Reading a helix-and-strand surface on the esterase YbfF

The target is the esterase YbfF from Betaproteobacteria, an enzyme of the class that cleaves ester bonds. The binder covers a surface made of helices on one side and the edge of a strand on the other. The helical side offers A49, H53 and a run from A266 to E279, mostly small or greasy residues broken up by polar N270, T271 and T272. The strand side offers K250, V252, R253 and V254, leading into the loop residues A255 and G256. K250 is positively charged and E279 negatively charged, so the site asks for polar partners as well as greasy ones. Structures and changes in binding alike come from a prediction model's calculations, and nothing here was measured in a laboratory.

Target sequence: MSFESLAVQRWALPNGIELHGVRAGNGVPLIFIHGAMGDWRSWEAQWSAFTAHFDCISYSRRFSFPNQNHQPSPHHSALDEAQDLVHLLNLLNIDKAILVGSSYGGFTALALAVQAPQRIQALVAVEPPMMKYAYFTPEGRDIADAFRTGTIEPANAAFREGDDVLAAQIMTGGINGATSAVASGAAMEKRLQNLQAMKMIALSSDEFPLIPPEQLAALPMPVLLMSGLNTQPVHKAIFDNVVVAMPNAKAVRVAGAGHGVSREQAAFFNTTVLAFLAESSTL

Starting binder, 87 residues: DIKIFVEKDENSVGLAAFNNGSGNAISIAVQFDEDGKKPQVSVMLTDGDDKEVEELEEKLREEVKNMTLDEVEKFLKKFAIEALKAQ

Structure prediction before any mutation:
Amino acid sequence: MSFESLAVQRWALPNGIELHGVRAGNGVPLIFIHGAMGDWRSWEAQWSAFTAHFDCISYSRRFSFPNQNHQPSPHHSALDEAQDLVHLLNLLNIDKAILVGSSYGGFTALALAVQAPQRIQALVAVEPPMMKYAYFTPEGRDIADAFRTGTIEPANAAFREGDDVLAAQIMTGGINGATSAVASGAAMEKRLQNLQAMKMIALSSDEFPLIPPEQLAALPMPVLLMSGLNTQPVHKAIFDNVVVAMPNAKAVRVAGAGHGVSREQAAFFNTTVLAFLAESSTL
Amino acid sequence: DIKIFVEKDENSVGLAAFNNGSGNAISIAVQFDEDGKKPQVSVMLTDGDDKEVEELEEKLREEVKNMTLDEVEKFLKKFAIEALKAQ
């Protein structure tokens, strides 16, 4: 049975947003939150492993496939994604959940954790793009500035000229590495389906708002932070400073993985998250 | 009592184990290249520092390099249980 052929549910939120996703399994609720360039389908390699132990939800963020939300938002960020997720938890009558977020989904999870810590049983964040954290050190500032001039600004220029495919290619190459810029077949189809989501982040006036370090340090739930050893310099610079800000979080660095740890080292990702959750008394 | 989780695919085996009594956990994954020869080993321990993890990864890489995936799975189960009982 194909993961992508699962029956997709539709959730109408009170703020006028409509989210789609899949739900399966029993036990403690566990919510998968995909990154900037994906959708609910990004968690295929995790689904069977986690639905065996949890009531799992994989949903598509506000502007991601297959959602049809068209509300203009020049300020869209992970803060708005976190508000959508709170509405989803309320709609589904979920008091507490485990959050597993990759990239921008990890940023969304941390944003929710600060806004409503009582709603989170445990939290896993993979390379959350807390961009302002790179600027906490001089080396990180230089790396983040190079990423902005080499990736963000060219992608934004392409979006403003209406060349959304080129913009997505530039973003993907800068975020995941040059070999990831080129796509074909099913991967290209999924990229084309998510151009709006990428554009809404890229052209936001503050796509990476600061979550103050003292607020991260004060989080009461168990946190696992994960990074790939082969990730791009900008992600490493951010992650190193996020780890410093969260001395009580467990940090794991994964050999053989770049930015997309859950996809690139799925077996180790799955067993490590399951071990963390068992250790945190959620299993 | 020890809980065990196993993750397998075409070229890899992952195993996590959790000792409910001590609260300690271990996660291990072994991945072979497409030729089935070069094992990569990744480890996470509840209280392990980076050097302990790196040393264990190297030791396990040598132990598993000539094993099949089924042999690796059996080996990892025994290893993880023994490691967690020693704590």
């Amino acid at each position: 049975m194909s993961f992508e052929s699962l029956a997709v549910q539709r959730w109408a939120l009170p703020n006028g947003i409509e989210l789609h996703g899949v739900r399966a399994g029993n036990g403690v609720p566990l919510i998968f939150i995909h990154g900037a360039m994906g959708d609910w389908r990004s968690w295929e390699a995790q689904w069977s492993a986690f639905t065996a132990h949890f009531d799992c939800i994989s949903y598509s963020r506000r502007f991601s496939f297959p959602n049809q939300n068209h509300q203009p938002s020049p300020h869209h960020s992970a803060l708005d994604e976190a508000q959508d997720l709170v509405h989803l938890l309320n709609l589904l009558n979920i008091d507490k959940a485990i959050l597993v977020g990759s990239s921008y989904g990890g940023f969304t999870a941390l944003a929710l954790a600060v806004q409503a810590p009582q709603r989170i049983q445990a939290l896993v964040a993979v390379e959350p793009p807390m961009m302002k954290y790179a600027y906490f050190t001089p080396e990180g500032r230089d790396i983040a500035d190079a990423f902005r001039t080499g990736t963000i600004e060219p992608a934004n220029a392409a979006f403003r000229e209406g060349d959304d495919v080129l913009a997505a290619q530039i973003m993907t190459g800068g975020i995941n590495g040059a070999t990831s810029a080129v796509a074909s077949g099913a991967a290209m189809e999924k990229r084309l389906q998510n151009l709006q989501a990428m554009k809404m982040i890229a052209l936001s006036s503050d796509e990476f708002p600061l979550i103050p370090p003292e607020q991260l340090a004060a989080l009461p739930m168990p946190v696992l932070l994960m990074s790939g050893l082969n990730t791009q310099p900008v992600h490493k610079a951010i992650f190193d400073n996020v780890v410093v800000a969260m001395p009580n979080a467990k940090a794991v660095r994964v050999a053989g993985a770049g930015h997309g740890v859950s996809r690139e080292q799925a077996a180790f990702f799955n067993t490590t998250v399951l071990a963390f959750l068992a250790e945190s008394s959620t299993l | 009592d020890i809980k065990i989780f196993v993750e397998k695919d075409e070229n890899s085996v992952g195993l996590a184990a959790f000792n409910n009594g001590s609260g300690n956990a271990i996660s291990i994954a072994v991945q072979f290249d497409e030729d089935g020869k070069k094992p990569q080993v990744s480890v996470m321990l509840t209280d392990g520092d980076d050097k302990e993890v790196e040393e264990l990864e190297e030791k396990l890489r040598e132990e598993v390099k000539n094993m099949t995936l089924d042999e690796v799975e059996k080996f990892l189960k025994k290893f993880a249980i023994e490691a967690l009982k020693a704590q």

The starting binder lays four strands on this surface. F5 sits against the target's H53, L274 and L283, while E7 hydrogen-bonds to N270. S27 bonds to T271 and T272, and M44 and T46 lie near K250. This design is the first current lead.

Step 1 makes the replacements F5L and E7T, both on the binder's first strand. In this variant, the bond with the target is predicted to be much weaker than in the current lead. F5 touches the target's H53, L274 and L283; L5 keeps the first two and loses L283. E7 touches A49, A267, N270 and T271 and hydrogen-bonds to N270, whereas T7 keeps only A49. A likely reason is that both new side chains are smaller and reach less of the surface. The lead stays unchanged.

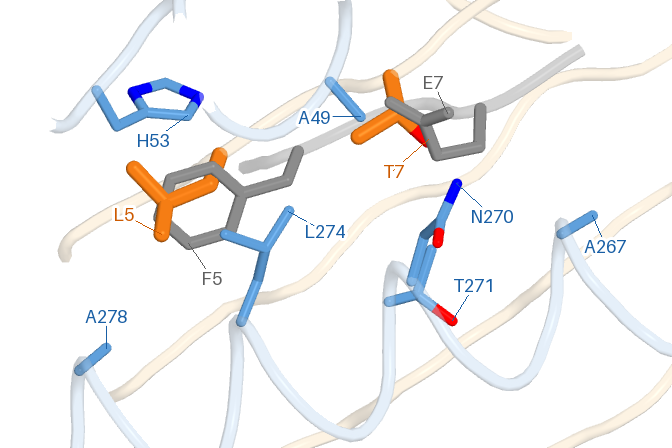
The binder's F5L and E7T, with old side chains in gray, new ones in orange and target residues, including H53, N270 and L274, in blue. Here and below, any dashes link polar atoms that lie close in one sampled model; the discussion ignores those that don't recur across predictions.

Step 2 makes four replacements on the second and third strands: G14Q, F18Y, G23N and A25V. Carrying them, the complex with the target appears far less stable than the current lead in the prediction. In the lead, F18 rests on the target's A278 and E279, A25 on E279, and the two glycines lie close to the helix with little contact. For the variant, the model settles on no reliable placement, so its contacts cannot be read. Bulk added at the glycines may crowd the interface, but the four changes cannot be separated. None is kept.

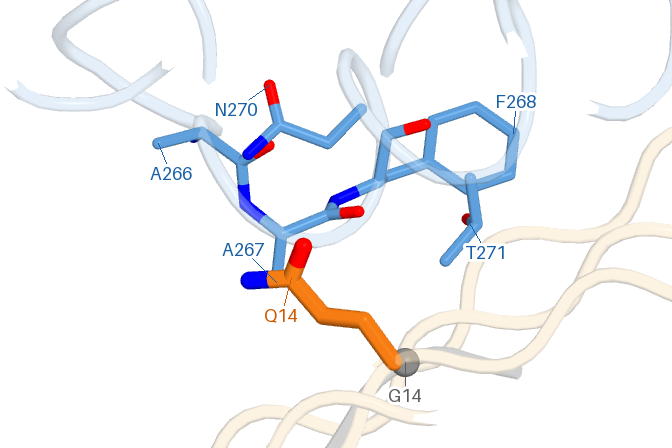
The binder's G14Q, laid onto the earlier design's pose, near target residues A267, N270 and T271.

Step 3 makes the replacements F5L and L15R. Together they leave the binder a much weaker one, by prediction. L5 now touches only L274 of the three target residues that F5 covers. R15, like L15 before it, makes only slight contact with the target's T271. Elsewhere, K3 loses its hydrogen bond to the backbone of L283, E7 loses A49 and F18 loses E279. The smaller side chain at position 5 probably covers the greasy patch less well, though the share owed to L15R is unknown. The lead stays as it was.

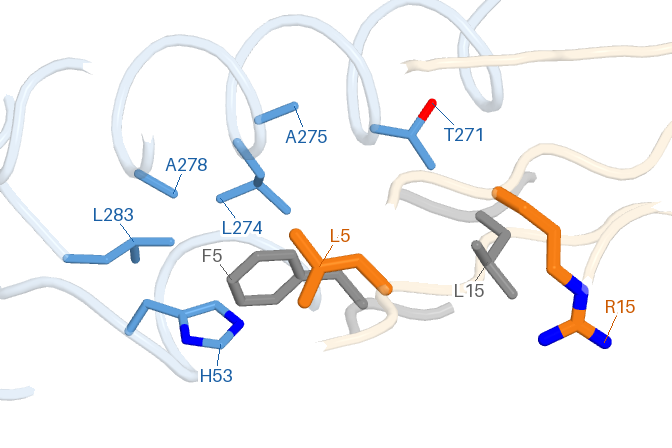
The binder's F5L and L15R, with target residues H53, T271, L274 and L283.

Step 4 makes the replacements K3L, F18S, L45D and T46S. In this variant, the bond with the target is predicted to be much weaker than in the current lead. L3 loses the bond to the backbone of the target's L283, and S18 has only faint contact with A278 and E279. D45 loses the backbone hydrogen bond that L45 makes to K250. S46 loses both the backbone bond to K250 and the side-chain bond to E279. F5 gains A278, which does not make up for this in the prediction. The simplest inference is that too many contacts go at once. The lead is retained.

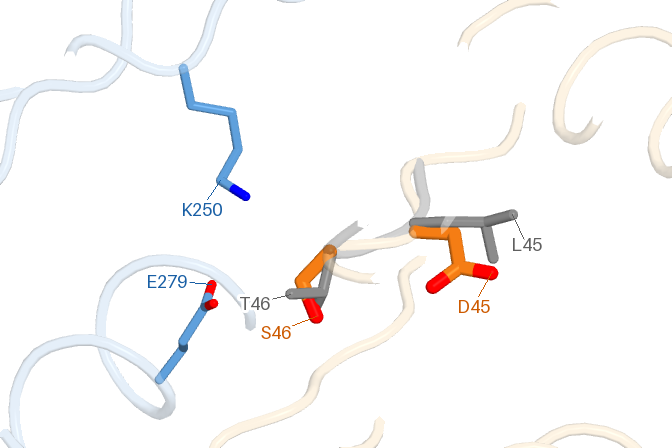
The binder's L45D and T46S, beside target residues K250 and E279.

Step 5 makes the replacements E7D and L45M. Carrying them, the complex with the target appears far less stable than the current lead, according to the model. D7 has no lasting contact with the target, where E7 reaches four residues and bonds to N270. M45 keeps only a trace of contact with K250. The whole binder shifts: K3 and F5 gain A278 and E10 gains A267, while A16 and S27 lose contacts with T271. Aspartate has the same charge as glutamate but is shorter, so reach may matter at position 7 as well as charge. Neither change is carried forward.

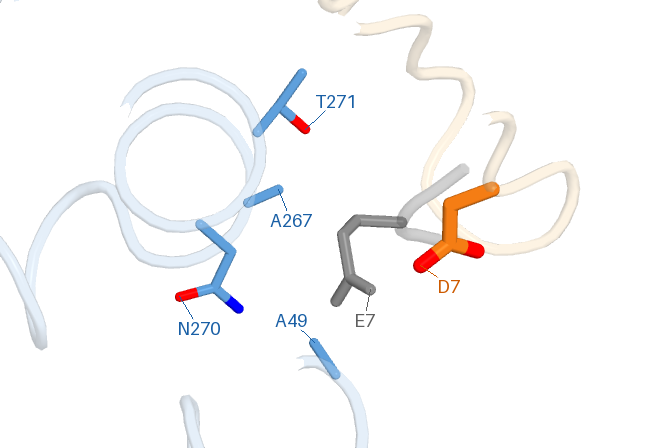
The binder's E7D, near target residues A49, A267, N270 and T271.

Step 6 makes the replacements S12Q, L15N, S27Y and L45Y. They leave the binder a much weaker one in the prediction. S12 and L15 lie at the edge of contact in the lead, but S27 hydrogen-bonds to the target's T271 and T272, including the backbone of T272. The variant has no dependable predicted pose. A tyrosine is far larger than the serine it replaces at position 27 and may not fit that close contact, though any of the four could be responsible. The lead does not change.

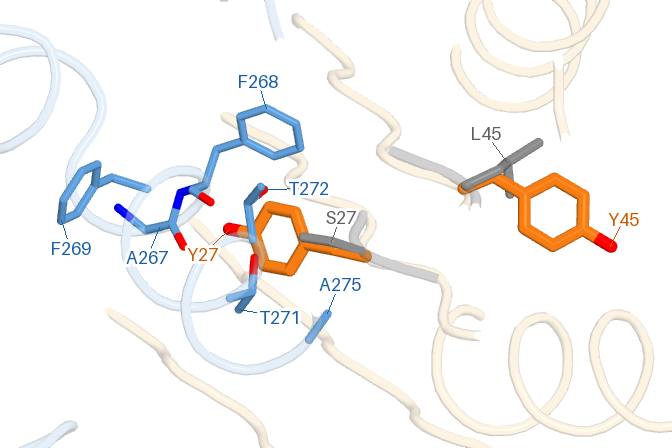
The binder's S27Y and L45Y, laid onto the earlier design's pose, near target residues F268, T271, T272 and A275.

Step 7 makes the replacements Q40T and M44Y on the fourth strand. In this variant, the bond with the target is predicted to be stronger than in the current lead. T40 still touches the target's A255 but gives up the hydrogen bond to its backbone. M44 touches K250 and T272; Y44 reaches V252, T272, A275 and E279 and hydrogen-bonds to E279. D47 gains a salt bridge with K250, while L45 and T46 lose their backbone bonds to K250 and E7 loses A49. The tyrosine's larger, partly polar side chain plausibly suits this mixed patch, though Q40T arrives with it. Both replacements are carried forward in a new current lead.

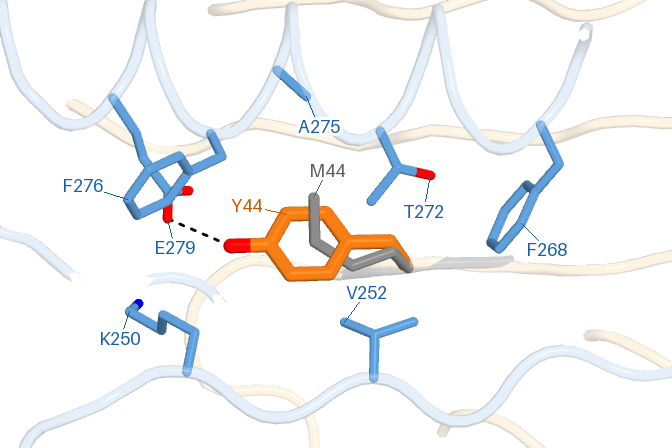
The binder's M44Y, among target residues K250, V252, T272, A275 and E279.

Step 8 makes the replacements F18Y and A25I. Carrying them, the complex with the target appears about as stable as the current lead in the model. Y18 touches the target's A278 and E279 just as F18 does. I25 keeps A275 and adds E279. F5 moves from H53 towards T271, A275 and A278, and S27 loses its contact with T271 and its bond to the backbone of T272. The gains and losses may roughly cancel. The lead keeps F18 and A25.

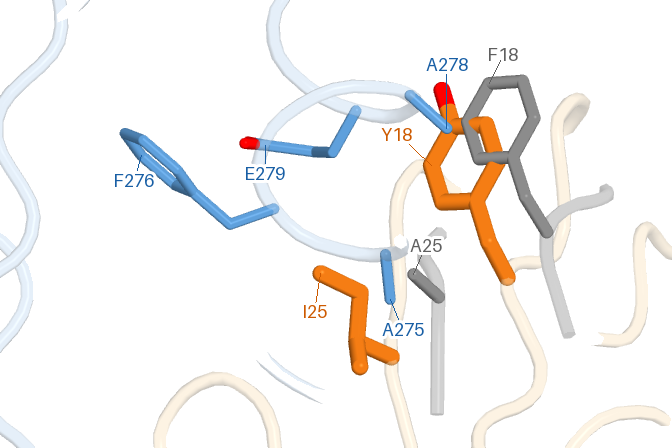
The binder's F18Y and A25I, with target residues A275, A278 and E279.

Step 9 makes the replacements A16F and A25Q. Together they leave the binder a much weaker one, as predicted. In the lead, two small alanines lie against the helix, A16 on the target's T271 and A25 on A275. With the larger side chains, the model finds no placement it can trust. Crowding is a reasonable inference, but the contacts cannot confirm it. The lead stands.

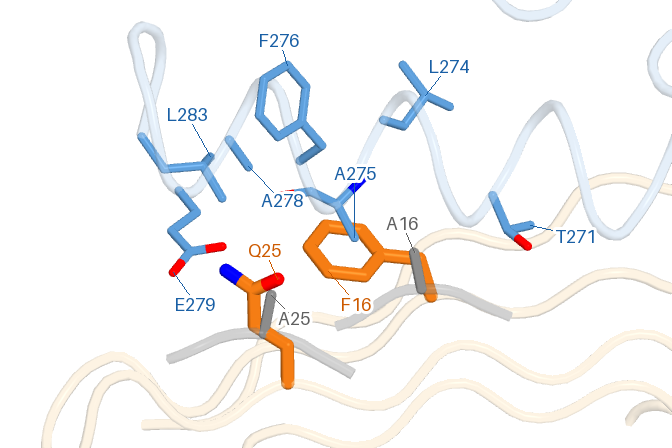
The binder's A16F and A25Q, near target residues T271, A275 and E279.

Step 10 makes the replacements S12Y, F18W, A25K and S27Y. In this variant, the bond with the target is predicted to be much weaker than in the current lead. F18 and A25 line the helix at the target's A275, A278 and E279, and S27 bonds to T271 and T272. Again no trustworthy pose emerges. Every new side chain is larger than the old one, so crowding is possible, with no way to say where it begins. Nothing is carried forward.

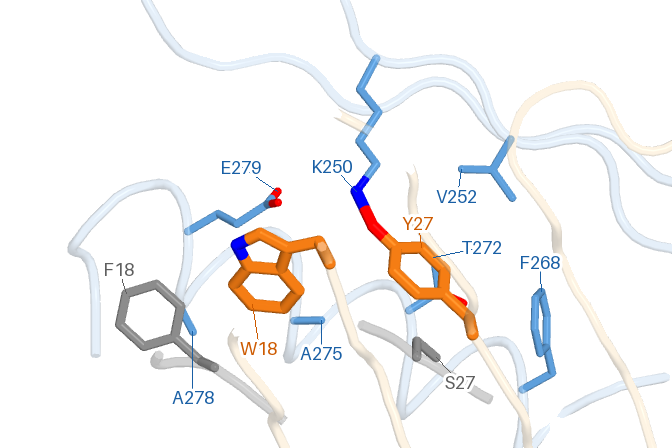
The binder's F18W and S27Y, near target residues T272, A275, A278 and E279.

Step 11 makes the replacements E7L, A16G, I26S and V43I. Carrying them, the complex with the target appears far less stable than the current lead by prediction. L7 still touches N270 and T271 on the target and regains A49, but it loses A267 and the hydrogen bond to N270. G16 keeps only slight contact with T271. Y44 loses A275 and E279, and Q31 exchanges its bond to Q265 for one to the backbone of E264. Leucine cannot replace glutamate's hydrogen bond, which may account for part of the loss. The lead is unchanged.

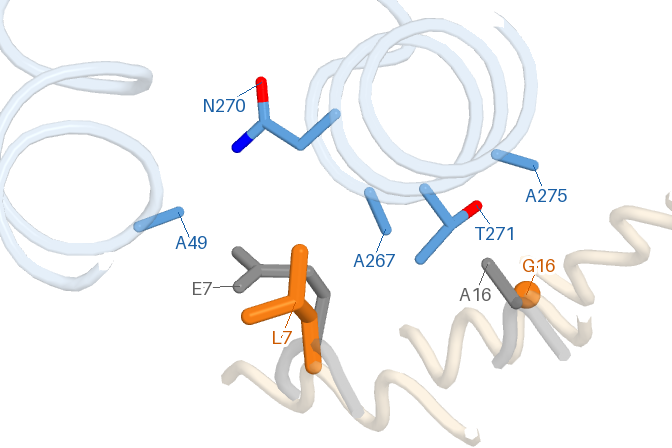
The binder's E7L and A16G, beside target residues A49, A267, N270 and T271.

Step 12 makes the replacements E7R, A16L, Q31E and D47N. They leave the binder a much weaker one, by the model's estimate. In the lead, E7 bonds to the target's N270, Q31 bonds to Q265, and D47 forms a salt bridge with K250. The variant's pose is too uncertain to read. Asparagine has no charge with which to keep that salt bridge, and arginine reverses the charge at position 7; either could contribute. The lead remains.

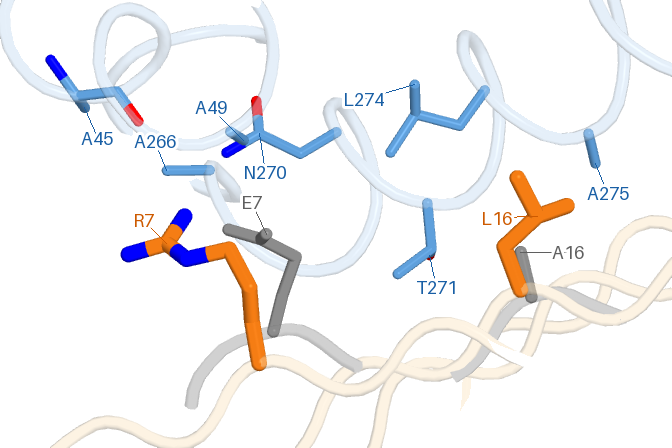
The binder's E7R and A16L, laid onto the earlier design's pose, near target residues A49, N270, T271 and L274.

Step 13 makes the replacements K3L, F5W, E7D and S42A. In this variant, the bond with the target is predicted to be much weaker than in the current lead. Three of the changes sit on the first strand, where K3 bonds to the backbone of the target's L283, F5 covers H53, L274 and L283, and E7 bonds to N270. S42 touches F268. The model offers no firm pose. Leucine cannot make K3's side-chain hydrogen bond, but the separate effects stay hidden. All four are set aside.

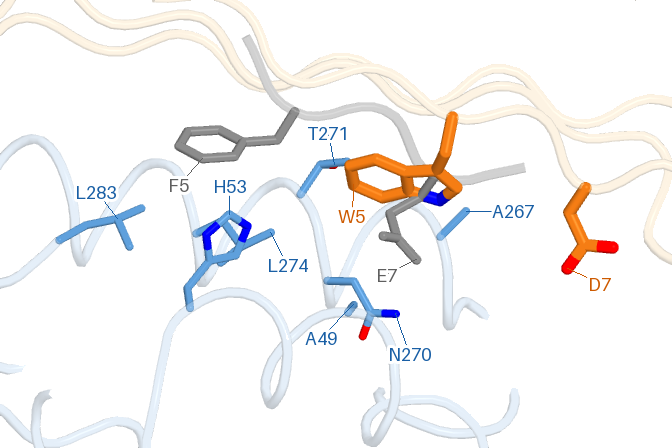
The binder's F5W and E7D, laid onto the earlier design's pose, near target residues H53, N270, L274 and L283.

Step 14 makes the replacements S12Q, F18Y, A29G and S42N. Carrying them, the complex with the target appears more stable than the current lead in the prediction. S12 has only slight contact with the target's A267; Q12 rests on it and hydrogen-bonds to its backbone. N42 keeps F268, adds V254 and A255, and bonds to the backbone of A255. Y18 keeps the contacts of F18, while G29 loses most of A29's contact with F268. Q31 also gains a bond to the backbone of E264. The longer polar side chains at 12 and 42 plausibly help by reaching exposed backbone, though the four are not tested apart. All are carried forward.

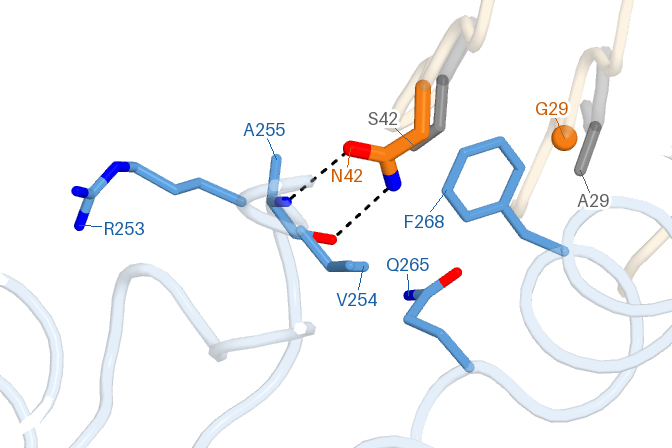
The binder's A29G and S42N, near target residues V254, A255 and F268.

Step 15 makes the replacements Q31A and T46K. Together they leave the binder an equally good one, or nearly so, in the prediction. A31 loses the hydrogen bonds to the target's Q265 and to the backbone of E264. K46 keeps its backbone bond to K250 and its contact with E279 but loses the side-chain bond to E279. A25 also loses A275. Lysine's positive charge beside negative E279 may offset some of this, but the contacts do not fully explain so small a change. The lead keeps Q31 and T46.

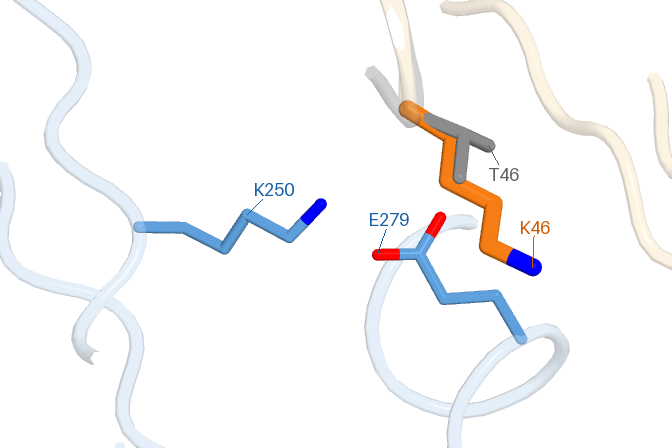
The binder's T46K, beside target residues K250 and E279.

The best design overall is therefore the lead from step 14, which differs from the starting binder by S12Q, F18Y, A29G, Q40T, S42N and M44Y. Its binding is predicted to be far stronger than the start's, and its modelled interface is confident.

Final binder: DIKIFVEKDENQVGLAAYNNGSGNAISIGVQFDEDGKKPTVNVYLTDGDDKEVEELEEKLREEVKNMTLDEVEKFLKKFAIEALKAQ

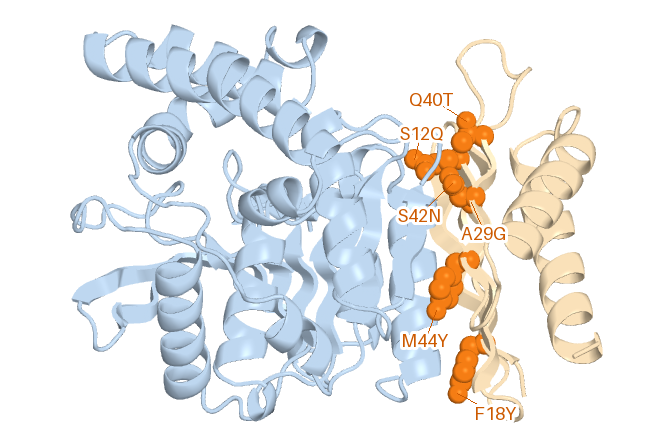
The whole final complex, with the target in pale blue, the binder in pale orange and the side chains that differ from the start as orange spheres.

What does this target want from a binder? The predictions favor a phenylalanine at position 5 against the target's H53, L274 and L283; leucine and tryptophan there appear only in much weaker variants. They favor glutamate at 7, bonded to N270, since threonine, aspartate, leucine and arginine all fare badly, though always alongside other changes. Small residues suit 16 and 27, close to T271 and T272. Position 18 accepts phenylalanine or tyrosine against A278 and E279, and position 25 tolerates isoleucine as well as alanine.

On the strand side, the predictions favor a tyrosine at 44, spanning K250 to E279, and an asparagine at 42, bonded to the backbone of A255. Glutamine at 12 can bond to the backbone of A267, yet it also occurs in a much weaker set, so its value depends on its company. Positions 31 and 46 look more forgiving, at least for alanine and lysine together. What to avoid, as far as these predictions go, is shortening or recharging position 7, trimming position 5, and putting bulky side chains at 16 or 27. Because every step combines replacements, these remain leanings for each position, not isolated effects.